A minibinder against RNA-binding protein S4, mutant by mutant

The starting design is a helical minibinder of 70 residues that sets a largely acidic face against an arginine-rich patch of its target, RNA-binding protein S4 from Acetobacteraceae. All structures and binding effects here are predictions from computer-modelled interfaces, not measurements.

Target sequence: MTAGDAGARDAGPEVGGAEDRDWQRLDKWLWCARVAKTRALCARLVEQGSVRINRQPTDKPHARLRPGDVLTFAVGTRAPVRVWRVRALAGRRGPASEARALYEDLSDPSPPGPFPGATGA

Starting binder sequence: QSREEYLNELGRIALNIAIRVARKARGTPDEKDAKYFVESVKDSIKDRDLNDLEDLVPLIYGLYIKYLAQ

A model of the two together, with the target as the first chain:
Amino acid sequence: MTAGDAGARDAGPEVGGAEDRDWQRLDKWLWCARVAKTRALCARLVEQGSVRINRQPTDKPHARLRPGDVLTFAVGTRAPVRVWRVRALAGRRGPASEARALYEDLSDPSPPGPFPGATGA
Amino acid sequence: QSREEYLNELGRIALNIAIRVARKARGTPDEKDAKYFVESVKDSIKDRDLNDLEDLVPLIYGLYIKYLAQ
Repeated sequence: MTAGDAGARDAGPEVGGAEDRDWQRLDKWLWCARVAKTRALCARLVEQGSVRINRQPTDKPHARLRPGDVLTFAVGTRAPVRVWRVRALAGRRGPASEARALYEDLSDPSPPGPFPGATGA
Repeated sequence: QSREEYLNELGRIALNIAIRVARKARGTPDEKDAKYFVESVKDSIKDRDLNDLEDLVPLIYGLYIKYLAQ
């Protein structure tokens, strides 16, 4: 069996198709996840060395992020460190509910305070 | 017509606009953002990342309107 098991994208994108990459630029993903207001601010956060992917520090906004990676970061000097697992790559910067679906927050053993509730009715 | 031809054309256009915006934004609060867009377009061209190029265009165009439409 010599069939390509890498899917249609492995044969080359001969037709105008969507990207089939299993990675996304770190700064773009952070922006879609609404970590900061603008994509440039997300890139600045990465360049400051305050982000780790799978415990490895990075200062490259174009670092490759994949589903299942674990991000460790803080936004601002007084913010608690967040530990997020990447659930999915982002298709776009959508509303906050869509952004929350991109990750699982692993660092919430105690609530950050009263919240309107991810489980509110 | 082809993905590669479209990517090359879009990349060339986006890069040209981004560079012109960066020149106009020099010395303004937007200078760092404009330089970031130039580098991001270059990265996306190198990586053949058409989705990112398409996402960058409206962001660059927002700065273009601010600095070249005045």

The binder's second helix supplies much of the interface. Its Tyr36 hydrogen bonds to the target's Asp27 and Arg39, resting against both as well as Ala40 and Ala43. Along the same helix, Asp33, Asp43 and Asp47 form salt bridges with target Arg44, Arg25 and Arg64, respectively. On the third helix, Asp52 pairs with target Lys28 and Arg39, and Asp55 with Lys28. The first helix contributes Arg3, which reaches target Glu19.

Every substitution is in the binder, and each mutant is compared with its parent, the best design up to that point.

Does Tyr36→His + Ser40→Phe leave binding unchanged? No, predicted binding goes down. Histidine has a shorter reach than the tyrosine that links target Asp27 and Arg39. One helical turn away, phenylalanine adds a bulky ring where serine only grazes target Arg25. The mutant cannot be placed reliably on the target, so its contacts are unknown, and either substitution could be responsible.

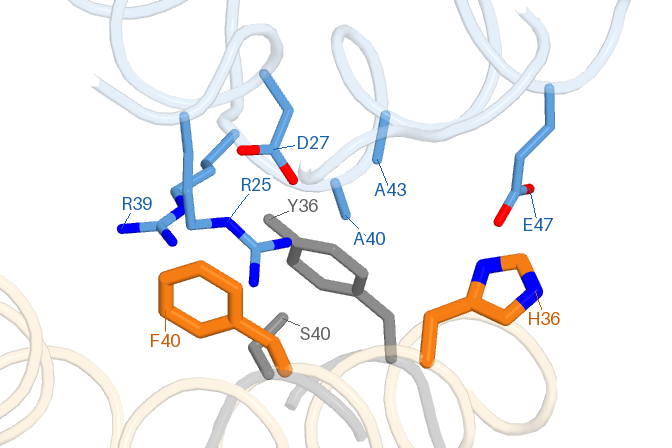
Tyr36→His + Ser40→Phe overlaid on the parent's pose, with old side chains in gray, new ones in orange, and target residues including Arg25, Asp27 and Arg39 in blue. Only one of the repeated predictions is pictured each time, with dashes for its possible hydrogen bonds; a bond that most other predictions lack is treated as absent in the text.

What does Asp47→Leu do to binding? It is predicted to weaken it. In the parent, Asp47 pairs with target Arg64 while its backbone hydrogen bonds to target Arg21. Leucine has a similar branched shape but no charge. No dependable complex emerges, though losing the salt bridge is a likely cause.

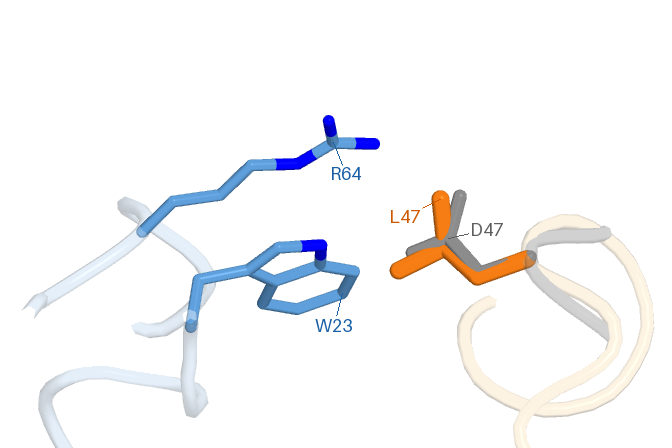
Asp47→Leu on the parent's pose, beside target Trp23 and Arg64.

Would ordering Tyr36→Ala give me a better binder than I have now? No, the prediction is a worse one. Alanine suits a helix, but it has neither the hydroxyl for hydrogen bonding nor the ring that covers target Ala40 and Ala43. The mutant's placement is uncertain, plausibly because so much of the fit goes with that side chain.

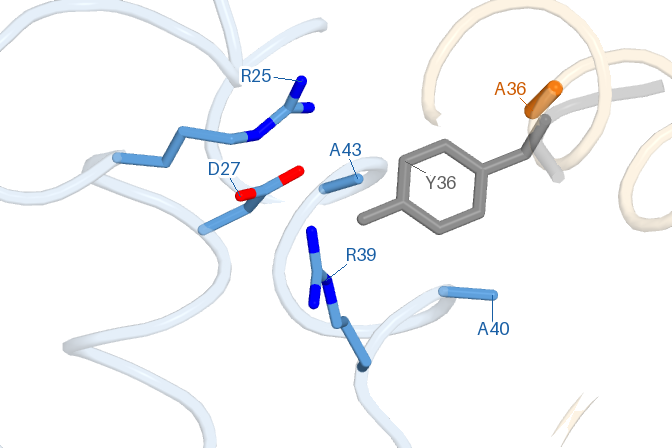
Tyr36→Ala on the parent's pose, facing target Asp27, Arg39, Ala40 and Ala43.

If Tyr36→Phe + Asp47→Tyr were the only difference from the parent, would binding remain the same? No, it would be expected to decrease. Phenylalanine keeps the ring at 36 but drops the hydroxyl, and tyrosine at 47 offers target Arg64 no negative charge. With both changed together and no trustworthy pose, the value of the hydroxyl alone stays open.

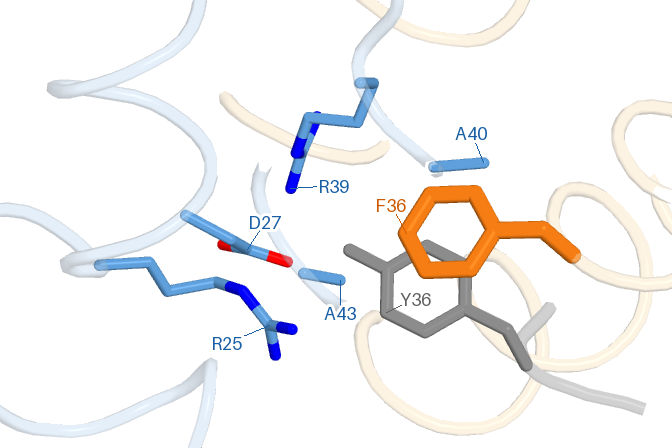
The Tyr36→Phe substitution, with target Arg25, Asp27, Arg39, Ala40 and Ala43.

Tighter or looser binding after Tyr36→Glu? Looser, as computed. An acid might seem a natural partner for target Arg39, but the tyrosine also touches target Asp27, which would repel it. The modelling settles on no clear arrangement. Taken with the other replacements, this suggests that the site favors a long, neutral aromatic side chain with a polar tip.

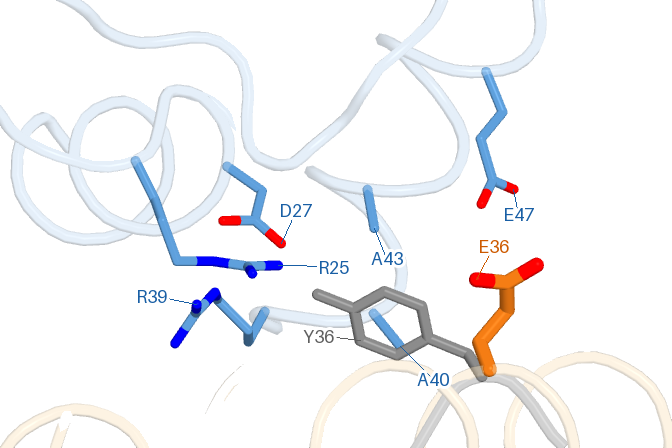
Tyr36→Glu among target residues including Asp27, Arg39 and Glu47.

Does Asp52→Gln leave binding unchanged? No, modelled binding drops. From the third helix, Asp52 engages the positive charges of target Lys28 and Arg39. Glutamine can hydrogen bond but cannot form a salt bridge. Its contacts are unresolved, but polarity alone appears to be too little here.

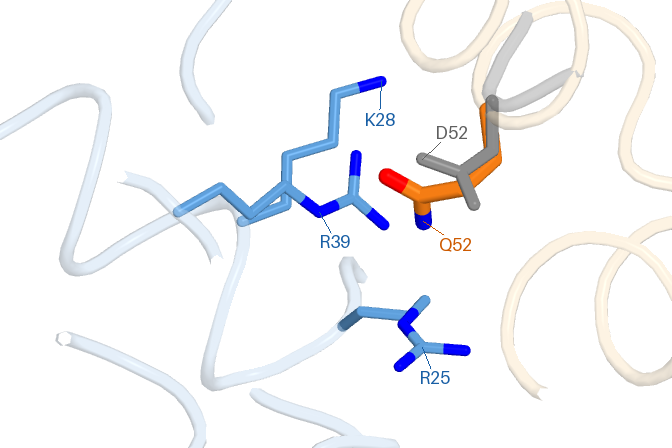
Asp52→Gln on the parent's pose, near target Arg25, Lys28 and Arg39.

What does Asp52→Trp do to binding? It weakens predicted binding. Aromatic rings can lie favorably against lysine and arginine, yet this mutant finds no convincing position on the target. Like glutamine, tryptophan removes the negative charge, which is the simplest explanation for both results. Its bulk may add to the cost.

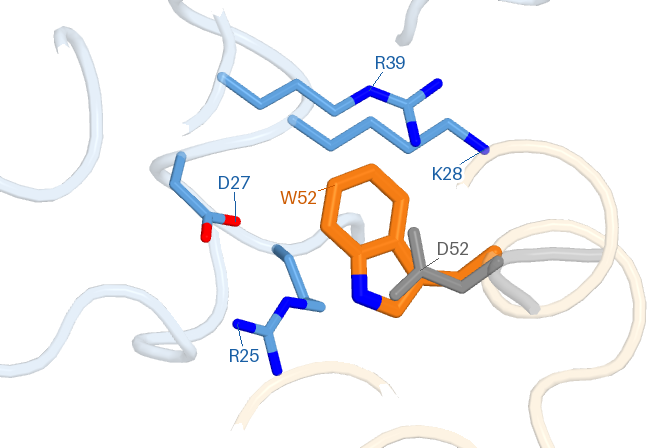
Asp52→Trp with target Arg25, Asp27, Lys28 and Arg39.

Would ordering Asp43→Asn give me a better binder? No, a worse one is expected. Asparagine is almost the same size and shape as aspartate, making this a fairly clean test of charge on the second helix. Although the mutant's pose is uncertain, the result points to the salt bridge with target Arg25 as worth keeping.

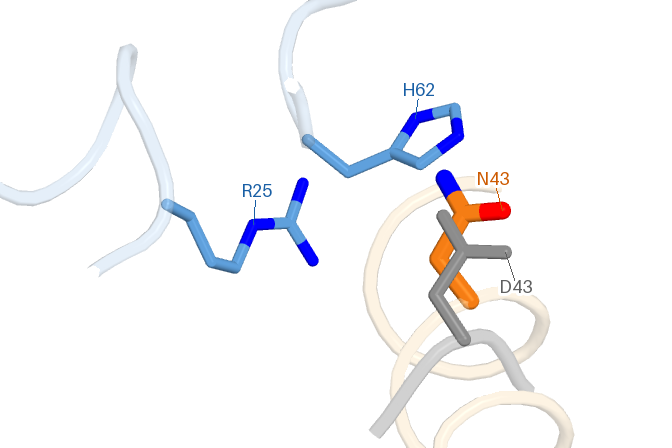
Asp43→Asn beside target Arg25 and His62.

If Ser40→Tyr were the only change, would binding remain the same? No, it is predicted to decrease. Ser40 lies between Tyr36 and Asp43 on the binder's contact face and only brushes target Arg25. A large ring might crowd those neighbors, as might the earlier phenylalanine, but there is no reliable structure to confirm it.

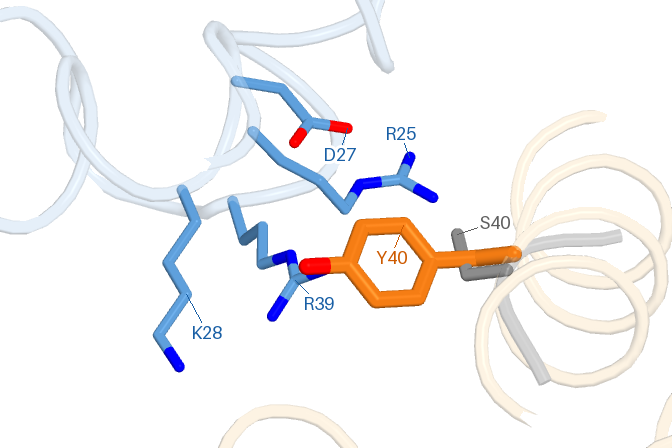
Ser40→Tyr on the parent's pose, with target Arg25, Asp27, Lys28 and Arg39.

Tighter or looser binding after Asp49→Gly? Looser, by prediction. Asp49 sits in the loop between the second and third helices, making only glancing contact with target Arg21 and Trp23. That does little to explain the loss, and the mutant has no well-defined pose. Glycine may make the loop too flexible, or the negative charge may matter at a distance. The starting design remains the parent.

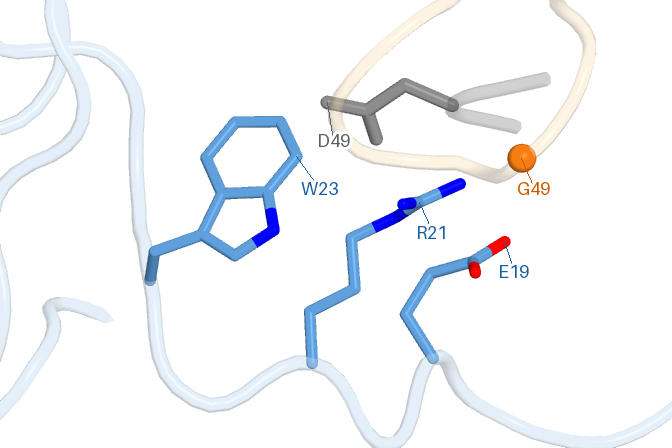
Asp49→Gly on the parent's pose, near target Glu19, Arg21 and Trp23.

Does Tyr6→His + Leu7→Phe leave binding unchanged? No, predicted binding goes up by a large margin. Neither of these first-helix positions has a lasting target contact in the parent. His6 still has none, but Phe7 reaches Val15 in a target loop, a good hydrophobic partner for its ring. Binder Arg48 also settles against Val15 and gains a backbone-to-backbone hydrogen bond with target Gly16, while binder Arg3 gains a salt bridge with target Asp20.

Phe7 may help hold that loop against the binder, although its effect cannot be separated from that of His6. Both substitutions are carried forward.

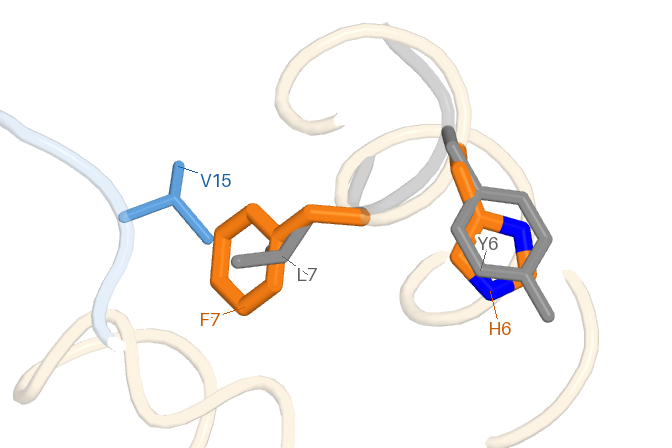
Tyr6→His + Leu7→Phe, shown with target Val15.

What does Asn51→Lys do to binding? It strengthens it in the model. Asn51, on the third helix, hardly meets target Gly16 and Lys28. The new lysine sits close to Lys28, a pairing of like charges that would ordinarily be unfavorable. Elsewhere, binder Asp43 now nestles against target Arg25, so a small adjustment of the interface may help, but the contacts do not clearly explain the gain. This mutant becomes the parent.

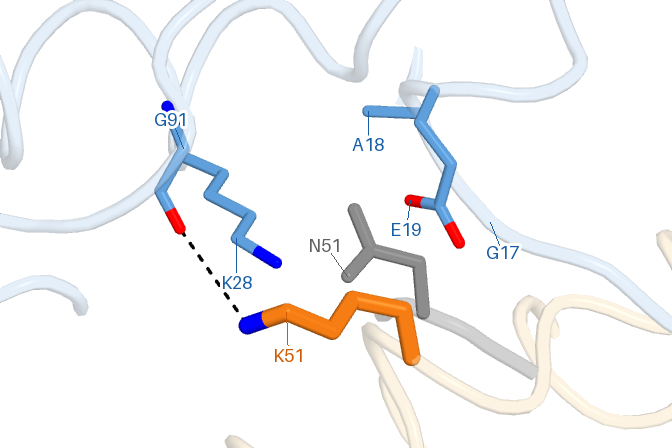
Asn51→Lys with target Gly17, Ala18, Glu19, Lys28 and Gly91.

Would ordering Glu4→Asp + Phe7→His give me a better binder than I have now? No, it is predicted to be worse. In the parent, Phe7 lies against target Val15 and Glu4 just skims it, whereas neither replacement keeps a consistent contact. Binder Arg3 also loses its packing against Val15, and the backbone of binder Arg48 loses a hydrogen bond to target Arg21. The more polar histidine probably suits valine poorly, though the shorter acid at 4 may share the blame.

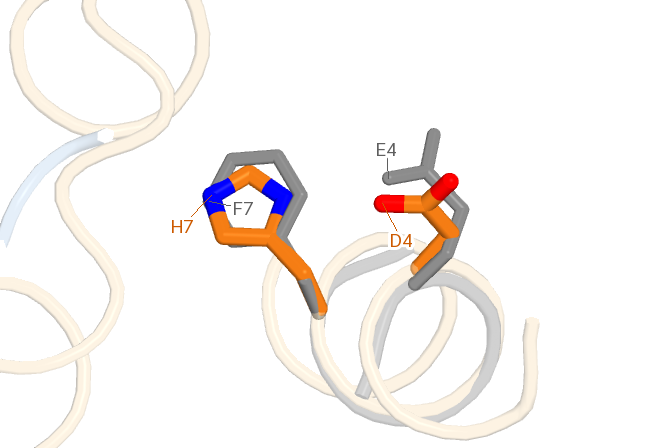
Glu4→Asp + Phe7→His, with the parent overlaid on the mutant's pose and no target residue near enough to draw.

If Glu4→Phe were the only difference from the parent, would binding remain the same? Yes, it is expected to stay about level. The new ring on the first helix makes fuller contact with target Val15, and binder Arg48 picks up contact with target Glu14. Perhaps Val15 is already covered well enough that another hydrophobic neighbor adds little. The parent keeps Glu4.

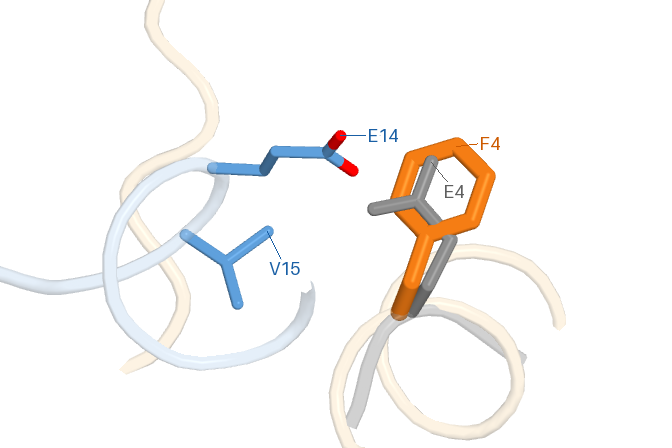
Glu4→Phe beside target Glu14 and Val15.

Tighter or looser binding after Leu50→Ile? Neither, really, in the prediction. On the third helix, both residues rest against target Val15 and hydrogen bond to target Gly16 backbone to backbone. Isoleucine adds packing against Gly16, while binder Asp43 loses its packing against target Arg25. The two isomers seem to do much the same job, and Leu50 stays.

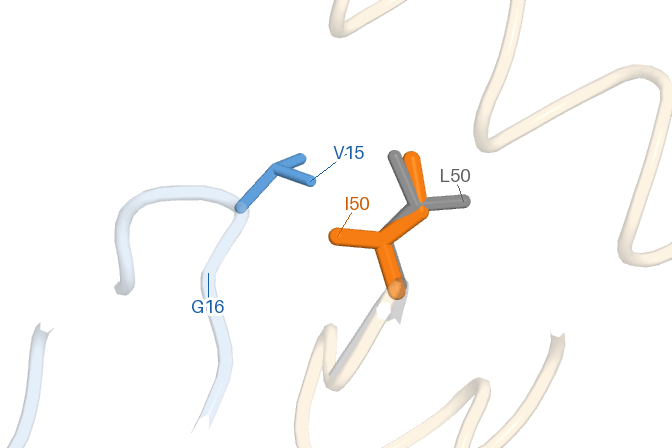
Leu50→Ile beside target Val15 and Gly16.

Does Glu4→Gln + Leu56→Asp leave binding unchanged? No, computed binding falls sharply. Locally, the changes look attractive. Gln4 leans on target Val15, and on the third helix Asp56 trades leucine's packing against target Arg39 for salt bridges with Lys28 and Arg39. Other gains include binder Phe37 against Arg39 and a salt bridge from binder Asp49 to target Arg21.

Along the second helix, however, Asp33 loses its salt bridge to target Arg44, Asp43 its contact with target His62, and Asp47 its backbone hydrogen bond to target Arg21. One reading is that another acid near binder Asp52 and Asp55 crowds negative charge together and shifts the interface, though neither substitution is tested alone. The pair is dropped.

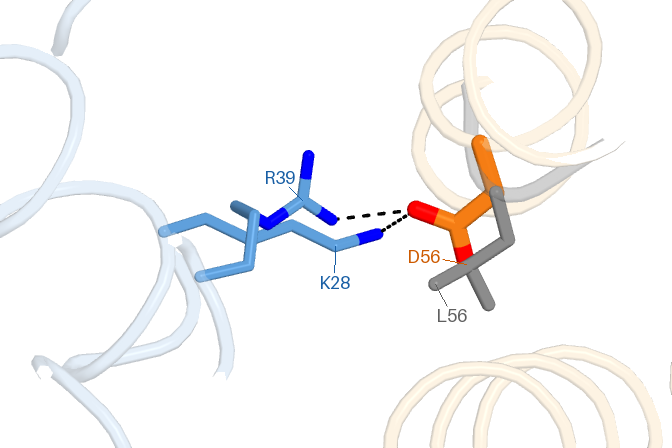
The Leu56→Asp substitution, with target Lys28 and Arg39.

What does Ala18→Met do to binding? It greatly strengthens predicted binding. Neither residue at this first-helix position makes sustained contact with the target, and the only contact change is that binder Asp33 no longer rests against target Ala40. The contacts therefore leave the gain unexplained. The longer hydrophobic side chain might fill space between the binder's helices and steady them, but that is conjecture. Met18 joins the parent.

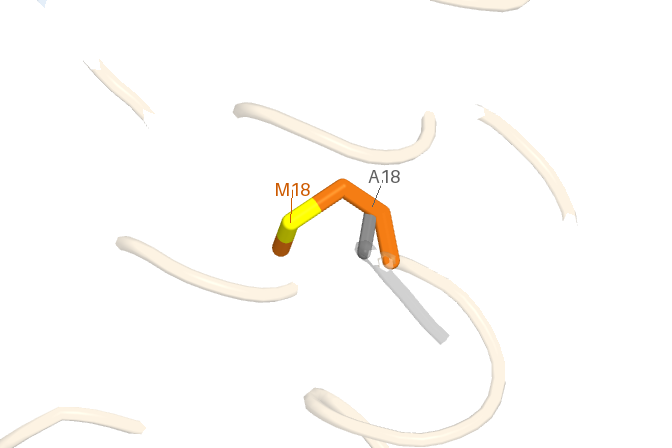
Ala18→Met, with no target residue near enough to draw.

Would ordering Arg48→Ile give me a better binder? No, a far worse one is predicted. In the parent, this loop residue lies along target Pro13 and Val15, hydrogen bonds to the backbone of Pro13, and pairs its own backbone with that of target Gly16. Isoleucine is shorter, branches close to the main chain and has no polar tip. The mutant cannot be positioned with confidence, plausibly because it loses arginine's hold on the target loop.

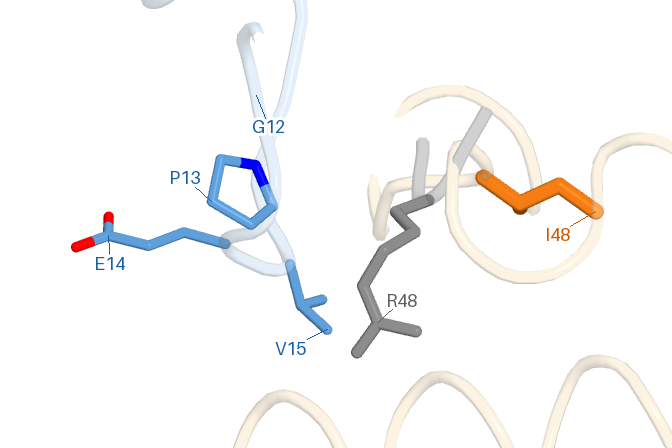
Arg48→Ile on the parent's pose, beside target Gly12, Pro13, Glu14 and Val15.

The best design overall carries Tyr6→His + Leu7→Phe + Ala18→Met + Asn51→Lys. It is predicted to bind far better than the starting design, and its interface is modelled with confidence.

Final binder sequence: QSREEHFNELGRIALNIMIRVARKARGTPDEKDAKYFVESVKDSIKDRDLKDLEDLVPLIYGLYIKYLAQ

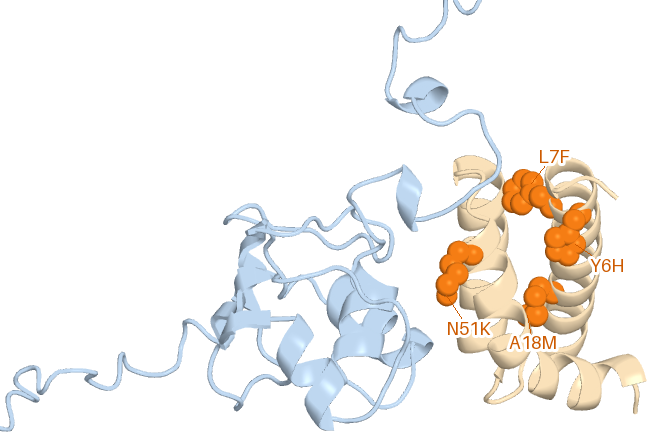
The whole final complex, with the target in pale blue, the binder in pale orange and the side chains that differ from the start as orange spheres.

Against this target, the predictions favor acids placed to meet particular basic residues. Binder Asp43 meets target Arg25, Asp47 meets Arg64, and Asp52 meets Lys28 and Arg39, and every neutral replacement tried at these positions fares worse. Binder Asp33 and Asp55 extend the pattern but are untested. Amid these charges, position 36 favors tyrosine, which offers both a ring and a hydroxyl, while binder Leu59 adds hydrophobic contact with target Trp31.

The predictions also favor a hold on the target loop from Pro13 to Gly16. On the binder, that means Phe7 (introduced together with His6), leucine or isoleucine at 50, and the long, hydrogen-bonding Arg48. Met18 and Lys51 are favored for less clear reasons, although in the final complex Lys51 hydrogen bonds to the backbone of target Gly91.

The changes to avoid, by these predictions, are neutralizing the tested aspartates, replacing Tyr36, and putting a large ring at 40, glycine at 49 or isoleucine at 48. The pairs Glu4→Asp + Phe7→His and Glu4→Gln + Leu56→Asp are also disfavored. The latter shows that even on a positively charged target, new salt bridges need to be weighed against the contacts lost elsewhere.